Fitting a nanobody to a DUF5615 domain-containing protein

This site on a DUF5615 domain-containing protein from Bacteroidota poses two chemical problems at once. A helix displays greasy leucines among charged and polar side chains, while a nearby strand offers backbone groups for hydrogen bonding. A binder has to cover the nonpolar surface without leaving buried polar groups short of partners.

Target sequence: MKALCDVHIAFKVVYFLQKNGIETKHVNELPNGCFTADPEICDFADQGDYVMITKDADFLDSFLLQKSPRKLLKINLGNITTSRLIAILEENIDYLKSFFETNEGCIEIYSDRIFAYKPN

Starting nanobody: QVQLVESGGGLVQAGGSLRLSCAASGFTSIILAMYWYRQAPGKEREWVAAITVESGATRYADSVKGRFTISRDNAKNTVYLQMNSLKPEDTAVYYCNVLSVDSGGYFDQYWGQGTQVTVSA

The two are predicted to dock like this:
């Protein structure tokens, strides 16, 4: 599993994922940094087989309407601390790795449940 | 029993308008997106418009941008296609398509039977 974190995901999350053996990049590391357009982010993620990690509904809409990015982790936790997000990711990290190593698709994380969507 | 029922097709003169409806019922799974496709005689079925359920994001084929508007009634699980400034080349059977997720997390697609739209010169 490889991960690409959106601009709204703190670098502490990138570090956490790297400690768990996940090759992780932040959008700020791309040539245009935080000004990288969403289609370019999706293309980079698909070309490198990255799971796009985001809080932004625009990436879910793109996944549904344009089938890109091919691997999406959508965070639906509202206004939470970075430490709380890391705790939730840590709790689910083995499931996330297993899912994205075997599937293209989307996972949505809510406070009380996780949804997974796979293309046929 | 999943059912998709299209309505609103008919005969209209060029420059006229029609509004198509597709009522979705019997879904026990999550509906993610709804689409309109069309198929003219002797041609392949082509995508026309799409709307996502949660955010309401829309997308259109280039041939219909600015003339067609897709919309949705959340309370009724109904999708609409408002077709304005109709042209003879819009003549086709229009199909509703619904994307859902089954209990195993797999995408499922469902198709209606279609509604005929005929635009006379």
């Amino acid at each position: 599993m490889k991960a690409l974190c959106d601009v709204h995901i703190a670098f502490k999350v990138v570090y956490f994922l790297q400690k768990n053996g996940i090759e992780t990049k932040h959008v700020n590391e791309l040539p245009n940094g935080c000004f990288t357009a969403d289609p370019e982010i999706c293309d980079f993620a698909d070309q490198g087989d990255y799971v796009m990690i985001t809080k932004d509904a625009d990436f879910l809409d793109s996944f549904l309407l344009q089938k890109s990015p091919r691997k999406l982790l959508k965070i639906n936790l509202g206004n939470i601390t970075t430490s709380r997000l890391i705790a939730i990711l840590e709790e689910n990290i083995d499931y996330l790795k297993s899912f994205f190593e075997t599937n293209e698709g989307c996972i949505e994380i809510y406070s009380d449940r996780i949804f997974a969507y796979k293309p046929n | 029993q999943v059912q998709l029922v299209e309505s609103g097709g008919g005969l209209v003169q060029a420059g006229g308008s029609l509004r198509l409806s597709c009522a979705a019922s019997g879904f026990t799974s999550i509906i993610l997106a709804m689409y309109w496709y069309r198929q003219a005689p002797g041609k392949e079925r082509e995508w026309v418009a799409a709307i996502t359920v949660e955010s309401g994001a829309t997308r259109y084929a280039d041939s219909v941008k600015g003339r067609f508007t897709i919309s949705r009634d959340n309370a009724k699980n109904t999708v609409y296609l408002q077709m304005n400034s109709l042209k003879p080349e819009d003549t086709a059977v229009y199909y509703c398509n619904v994307l859902s997720v089954d209990s195993g997390g797999y995408f499922d697609q469902y198709w209606g039977q279609g509604t005929q739209v005929t635009v006379s010169a």

Every structure and effect described here comes from computer prediction, not measurement. Residues are numbered sequentially along each chain, not by an antibody scheme. Of the binder's three variable loops, CDR2 lies mainly against the helix, CDR3 follows the strand, and CDR1 reaches both. Each candidate is made from the current lead, initially the starting nanobody.

1. The binder's Tyr35, in CDR1, hydrogen-bonds to the backbone of target Leu64. Predicted binding after mutating Tyr35 to Ile is weaker, so the current lead stands. The variant cannot be placed reliably on the target, but isoleucine plausibly falls short because it has neither tyrosine's reach nor its hydroxyl.

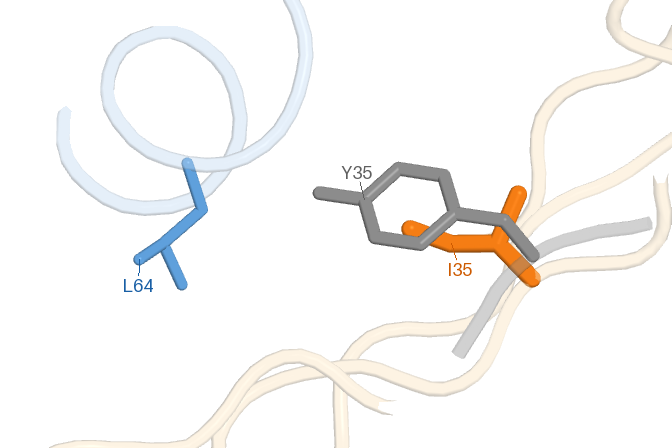
Tyr35 to Ile beside target Leu64, with the old side chain gray, the new one orange and target residues blue. Here and below, any dashes link polar atoms that lie close in one sampled model; the text goes by what most predictions agree on, which may be fewer bonds.

2. In CDR2, Thr52 hydrogen-bonds to target Asp61 and rests against that residue, Leu64 and Leu65. Scoring Thr52 to Ile suggests far poorer predicted binding, and the mutation is dropped. No dependable arrangement of the complex emerges. Replacing the hydroxyl with a larger hydrocarbon group probably deprives Asp61 of a partner while crowding it.

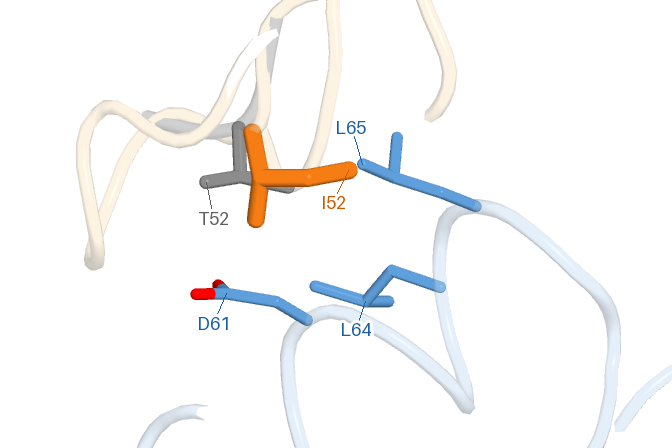
Thr52 to Ile, overlaid on the earlier pose, with target Asp61, Leu64 and Leu65.

3. The binder's Glu54, also in CDR2, sits near another negative charge, target Glu108. It would seem that Glu54 to Arg leaves predicted affinity higher, and this candidate becomes the current lead. Arg54 forms a salt bridge with Glu108 and a hydrogen bond to target Tyr110. Turning repulsion into attraction is the likely benefit.

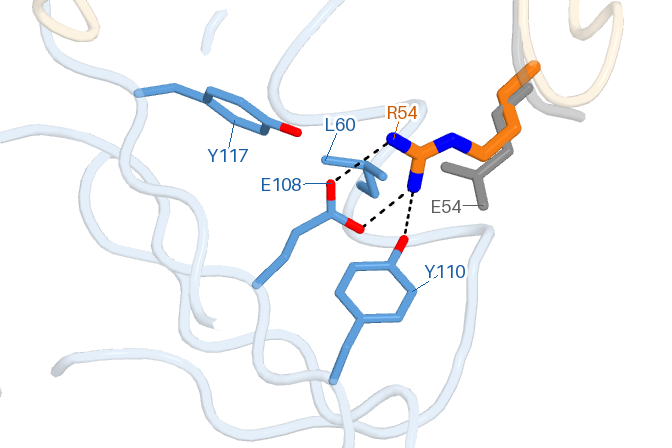
Glu54 to Arg with target Leu60, Glu108, Tyr110 and Tyr117.

4. Ala57 of CDR2 lies against target Asp61. If the binder takes on Ala57 to Ile, its engagement is expected to be severely impaired, so alanine stays. The new contacts are uncertain, but a branched, greasy side chain may simply not fit so close to the helix and its carboxylate.

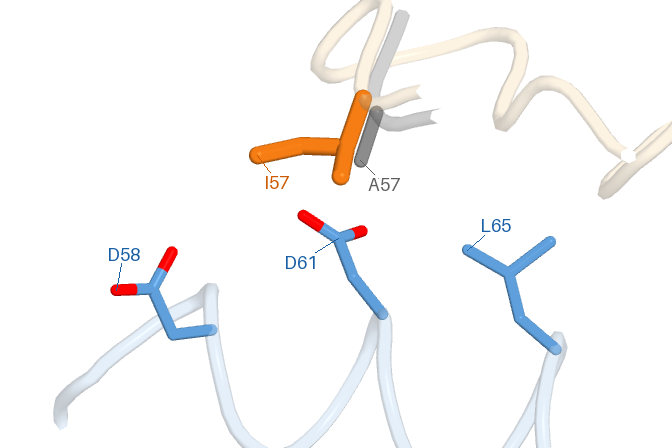
Ala57 to Ile with target Asp58, Asp61 and Leu65.

5. This candidate combines Thr52 to Asn with Phe107 to Leu. Thr52 holds target Asp61 and touches both helix leucines. In CDR3, Phe107 contacts target Phe63, Tyr117 and Lys118, while its backbone hydrogen-bonds to Lys118 and Asn120. Computed binding after the pair is much stronger, and both enter the current lead. Asn52 keeps the Asp61 bond and the Leu65 contact. Leu107 touches the same three residues as phenylalanine and now pairs backbone to backbone with both Lys118 and Asn120. Binder Tyr35 and Ala50 also settle against target Leu65. The interface may be seating better overall, though this comparison cannot divide the credit.

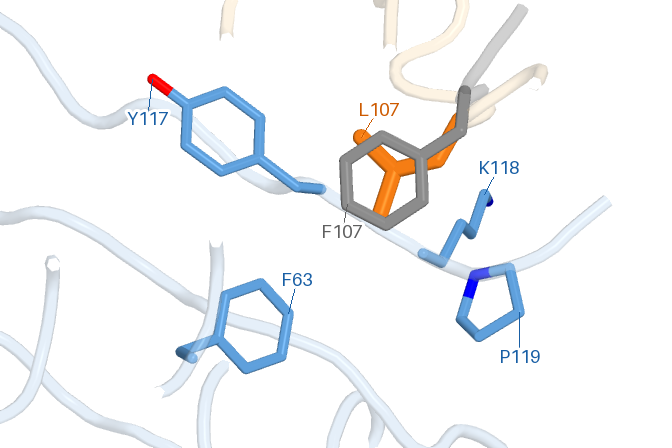
Phe107 to Leu with target Phe63, Tyr117, Lys118 and Pro119.

6. Gly104 in CDR3 only grazes target Lys118. Modelling Gly104 to Glu suggests essentially unchanged binding, and the current lead keeps glycine. Glutamate makes the same marginal contact and forms no salt bridge, probably because it is poorly placed to meet the lysine's charge.

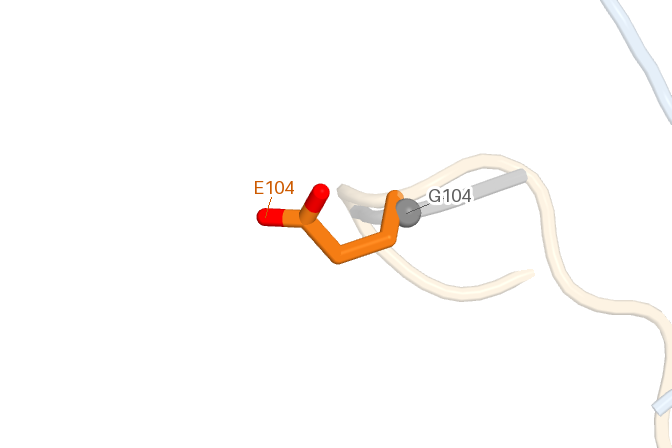
Gly104 to Glu, with no target residue near enough to draw.

7. Here Leu32 to Phe in CDR1 accompanies Asn52 to Trp. Leu32 leans on target Leu64, while Asn52 bonds to target Asp61 and touches Leu65. The pair appears to leave predicted affinity far lower, and neither is kept. The model finds no convincing placement for this binder. Tryptophan may be too bulky to serve Asp61, consistent with candidate 2, but phenylalanine could also contribute.

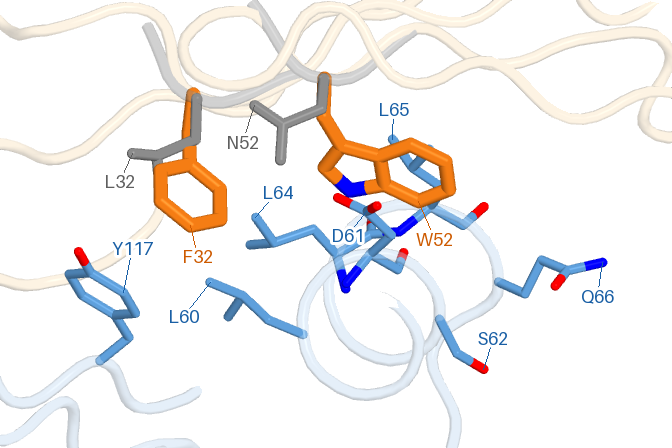
Leu32 to Phe and Asn52 to Trp, overlaid on the earlier pose, with target residues including Asp61, Leu64, Leu65 and Tyr117.

8. Tyr106 in CDR3 rests against target Lys118 and Asn120. With Tyr106 to Gly, engagement is predicted to be enhanced, making this the current lead. Glycine scarcely reaches either residue, but binder Asp102 gains a hydrogen bond to Asn120, and binder Asp108 also comes into contact with it. Meanwhile, Arg54 loses its salt bridge to target Glu108. Removing the ring may let the loop fit more closely around the target's end, outweighing that loss.

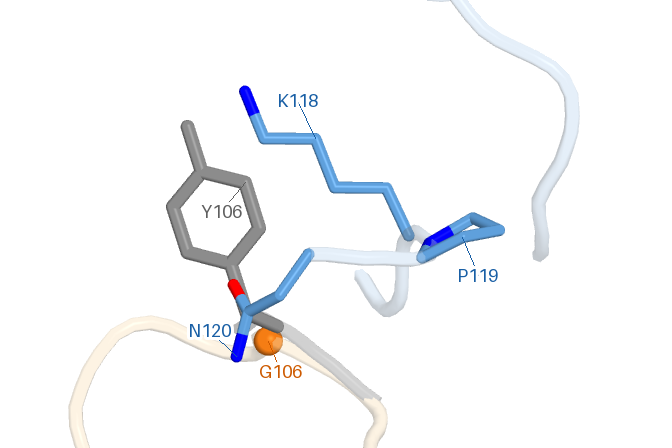
Tyr106 to Gly with target Lys118, Pro119 and Asn120.

9. The binder's Leu107 now contacts target Tyr117 and Lys118 and pairs with the backbone of Lys118 and Asn120. Predicted binding after reverting Leu107 to Phe is much weaker, so leucine remains. Phenylalanine retains all those interactions and adds target Phe63, so the contacts do not explain the loss. The result does suggest that leucine contributes to the gain in candidate 5, although the neighbouring residue now differs.

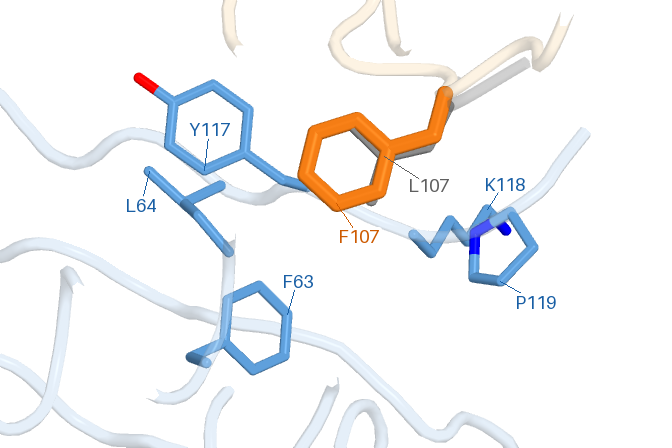
Leu107 to Phe with target Phe63, Leu64, Tyr117, Lys118 and Pro119.

10. Thr58 in CDR2 just brushes target Leu65. Scoring Thr58 to Gln suggests about the same predicted binding, and the current lead is unchanged. Glutamine finds no consistent partner on the target, which implies that the original light contact is worth little.

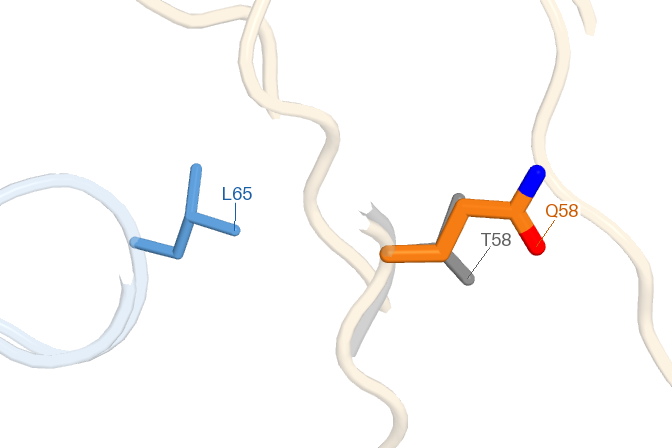
Thr58 to Gln near target Leu65.

11. The mutation Thr58 to Ile puts a nonpolar side chain at that same glancing contact with target Leu65. It would seem to leave computed affinity about where it was, and threonine is retained. Isoleucine also only skims Leu65. Position 58 is probably too peripheral for its polarity to matter much.

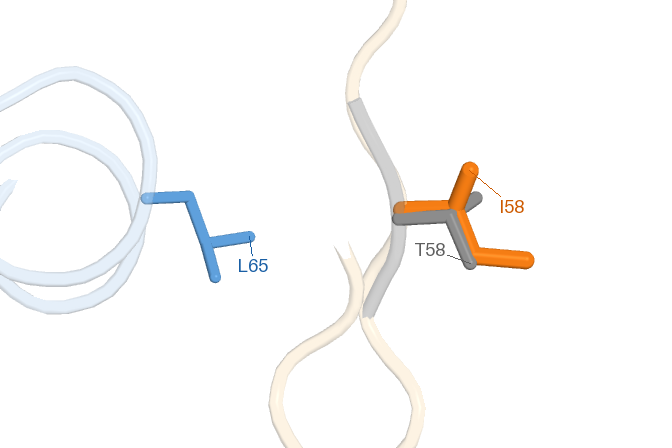
Thr58 to Ile near target Leu65.

12. This candidate pairs Tyr35 to Trp with Gly106 to Leu. In the current lead, Tyr35 touches target Leu65 and hydrogen-bonds to Lys67 and the Leu64 backbone, while Gly106 grazes target Lys118 and Asn120. If the binder takes on both mutations, its modelled engagement is impaired, so neither is adopted. Trp35 still touches Leu65 but exchanges tyrosine's hydrogen bonds for one to the Leu65 backbone. Leu106 only brushes target Lys118, Pro119 and Asn120, and binder Asp102 loses its bond to Asn120. Either disturbance could account for the decline.

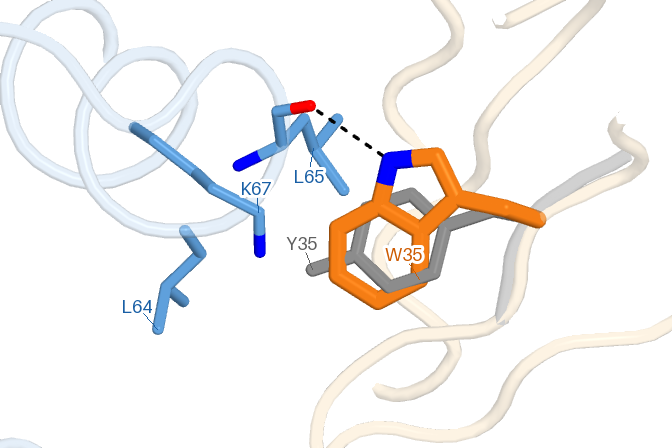
Tyr35 to Trp with target Leu64, Leu65 and Lys67.

13. Arg59 of CDR2 lies across target Leu65 and Gln66. Binding after Arg59 to Gln is predicted to be weaker, and arginine stays. Glutamine keeps both contacts and adds a hydrogen bond to Gln66, while binder Tyr37 gains one to target Lys67. These contacts leave the loss unexplained. In general, a new hydrogen bond need not pay, since its partners must first give up bonds to water.

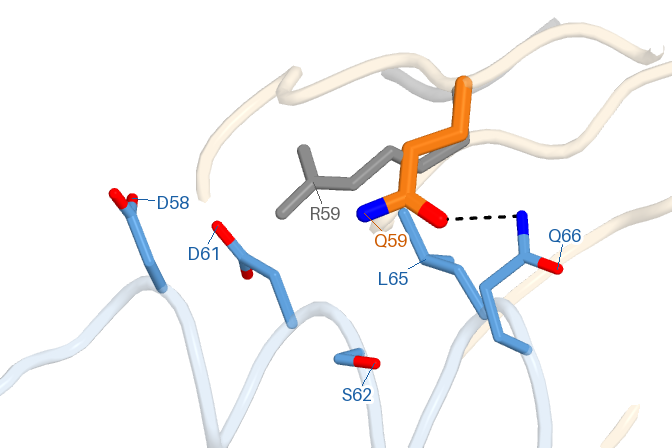
Arg59 to Gln with target Asp58, Asp61, Ser62, Leu65 and Gln66.

14. Tyr35 to Trp now comes with Leu107 to Val. The binder's tyrosine engages target Leu64, Leu65 and Lys67, and its leucine engages target Tyr117, Lys118 and Asn120. Modelling the pair suggests far poorer binding, and the current lead holds. The resulting complex is too uncertain to read. The drop exceeds that of candidate 12, which shares Trp35, hinting that the shorter valine fits poorly, though those candidates also differ at position 106.

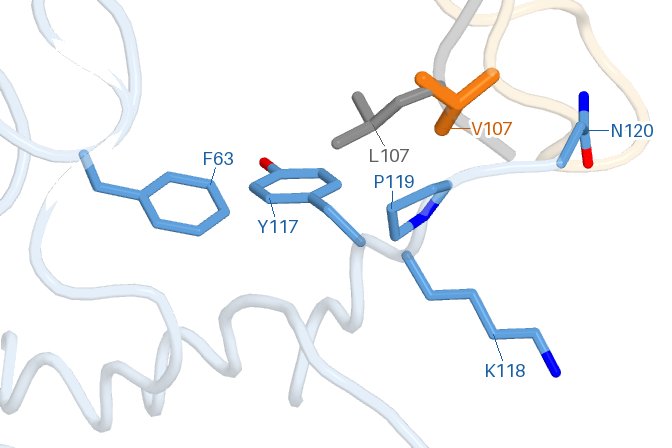
Leu107 to Val, overlaid on the earlier pose, with target Phe63 and Tyr117 through Asn120.

15. Tyr35 to Phe and Leu107 to Ser alter the same two binder residues, one bonded to target Leu64 and Lys67, the other lying against target Tyr117 and Lys118. Together they would seem to leave predicted affinity far lower, and both are discarded. No trustworthy binding geometry emerges. Losing the hydroxyl at 35 and the nonpolar bulk at 107 could each be costly, but their effects are not separated here.

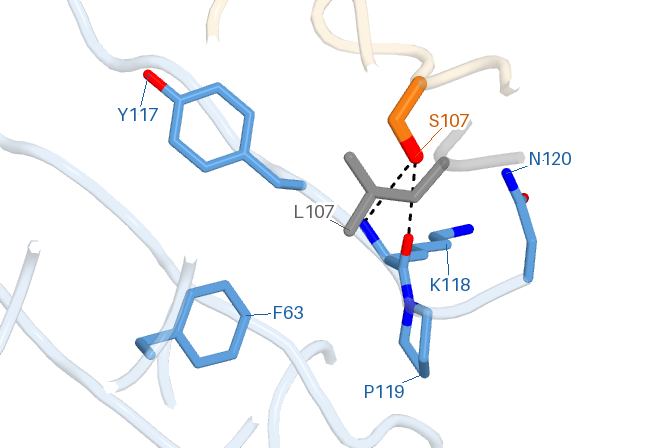
Leu107 to Ser with target Phe63 and Tyr117 through Asn120.

The best design overall is candidate 8, which carries Thr52 to Asn, Glu54 to Arg, Tyr106 to Gly and Phe107 to Leu. Its interface is modelled with confidence, and its predicted binding is far better than that of the starting nanobody.

Final sequence: QVQLVESGGGLVQAGGSLRLSCAASGFTSIILAMYWYRQAPGKEREWVAAINVRSGATRYADSVKGRFTISRDNAKNTVYLQMNSLKPEDTAVYYCNVLSVDSGGGLDQYWGQGTQVTVSA

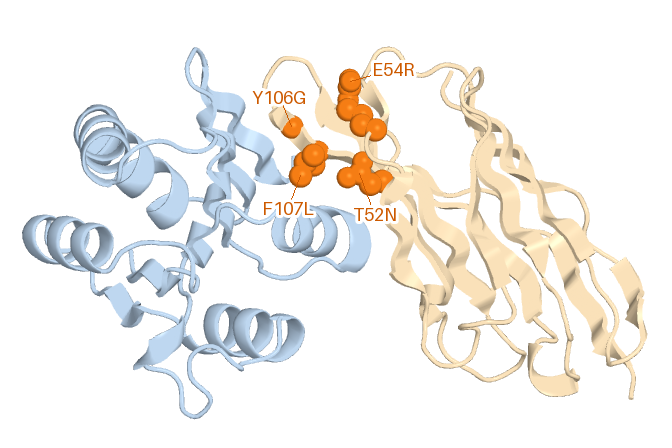
The whole final complex, with the target pale blue, the binder pale orange and side chains that differ from the start as orange spheres.

Along the target's helix, the predictions favor hydrogen-bonding side chains around a nonpolar contact with Leu65. Binder Tyr35 reaches target Lys67 and the Leu64 backbone, and a compact polar residue at 52, here asparagine, serves target Asp61. The binder's Ala50, Arg59 and framework Trp47 cover target Leu65 and Gln66 between them. Arginine is preferred to glutamate at 54, perhaps mainly because it removes repulsion, since its salt bridge does not persist.

Along the strand, the predictions favor leucine at binder position 107, which joins Val101 against target Tyr117. The backbones of Gly105 and Leu107 pair with target Lys118, and Leu107 also pairs with Asn120. Glycine at 106 appears to help binder Asp102 and Asp108 reach that same asparagine.

The changes to avoid, by these predictions, are bulky nonpolar side chains at binder positions 52 and 57, replacement of Tyr35, phenylalanine at 107 and glutamine at 59. Valine and serine at 107 are also suspect, though seen only alongside other mutations. Positions 58 and 104 tolerate the substitutions tried but gain nothing from them.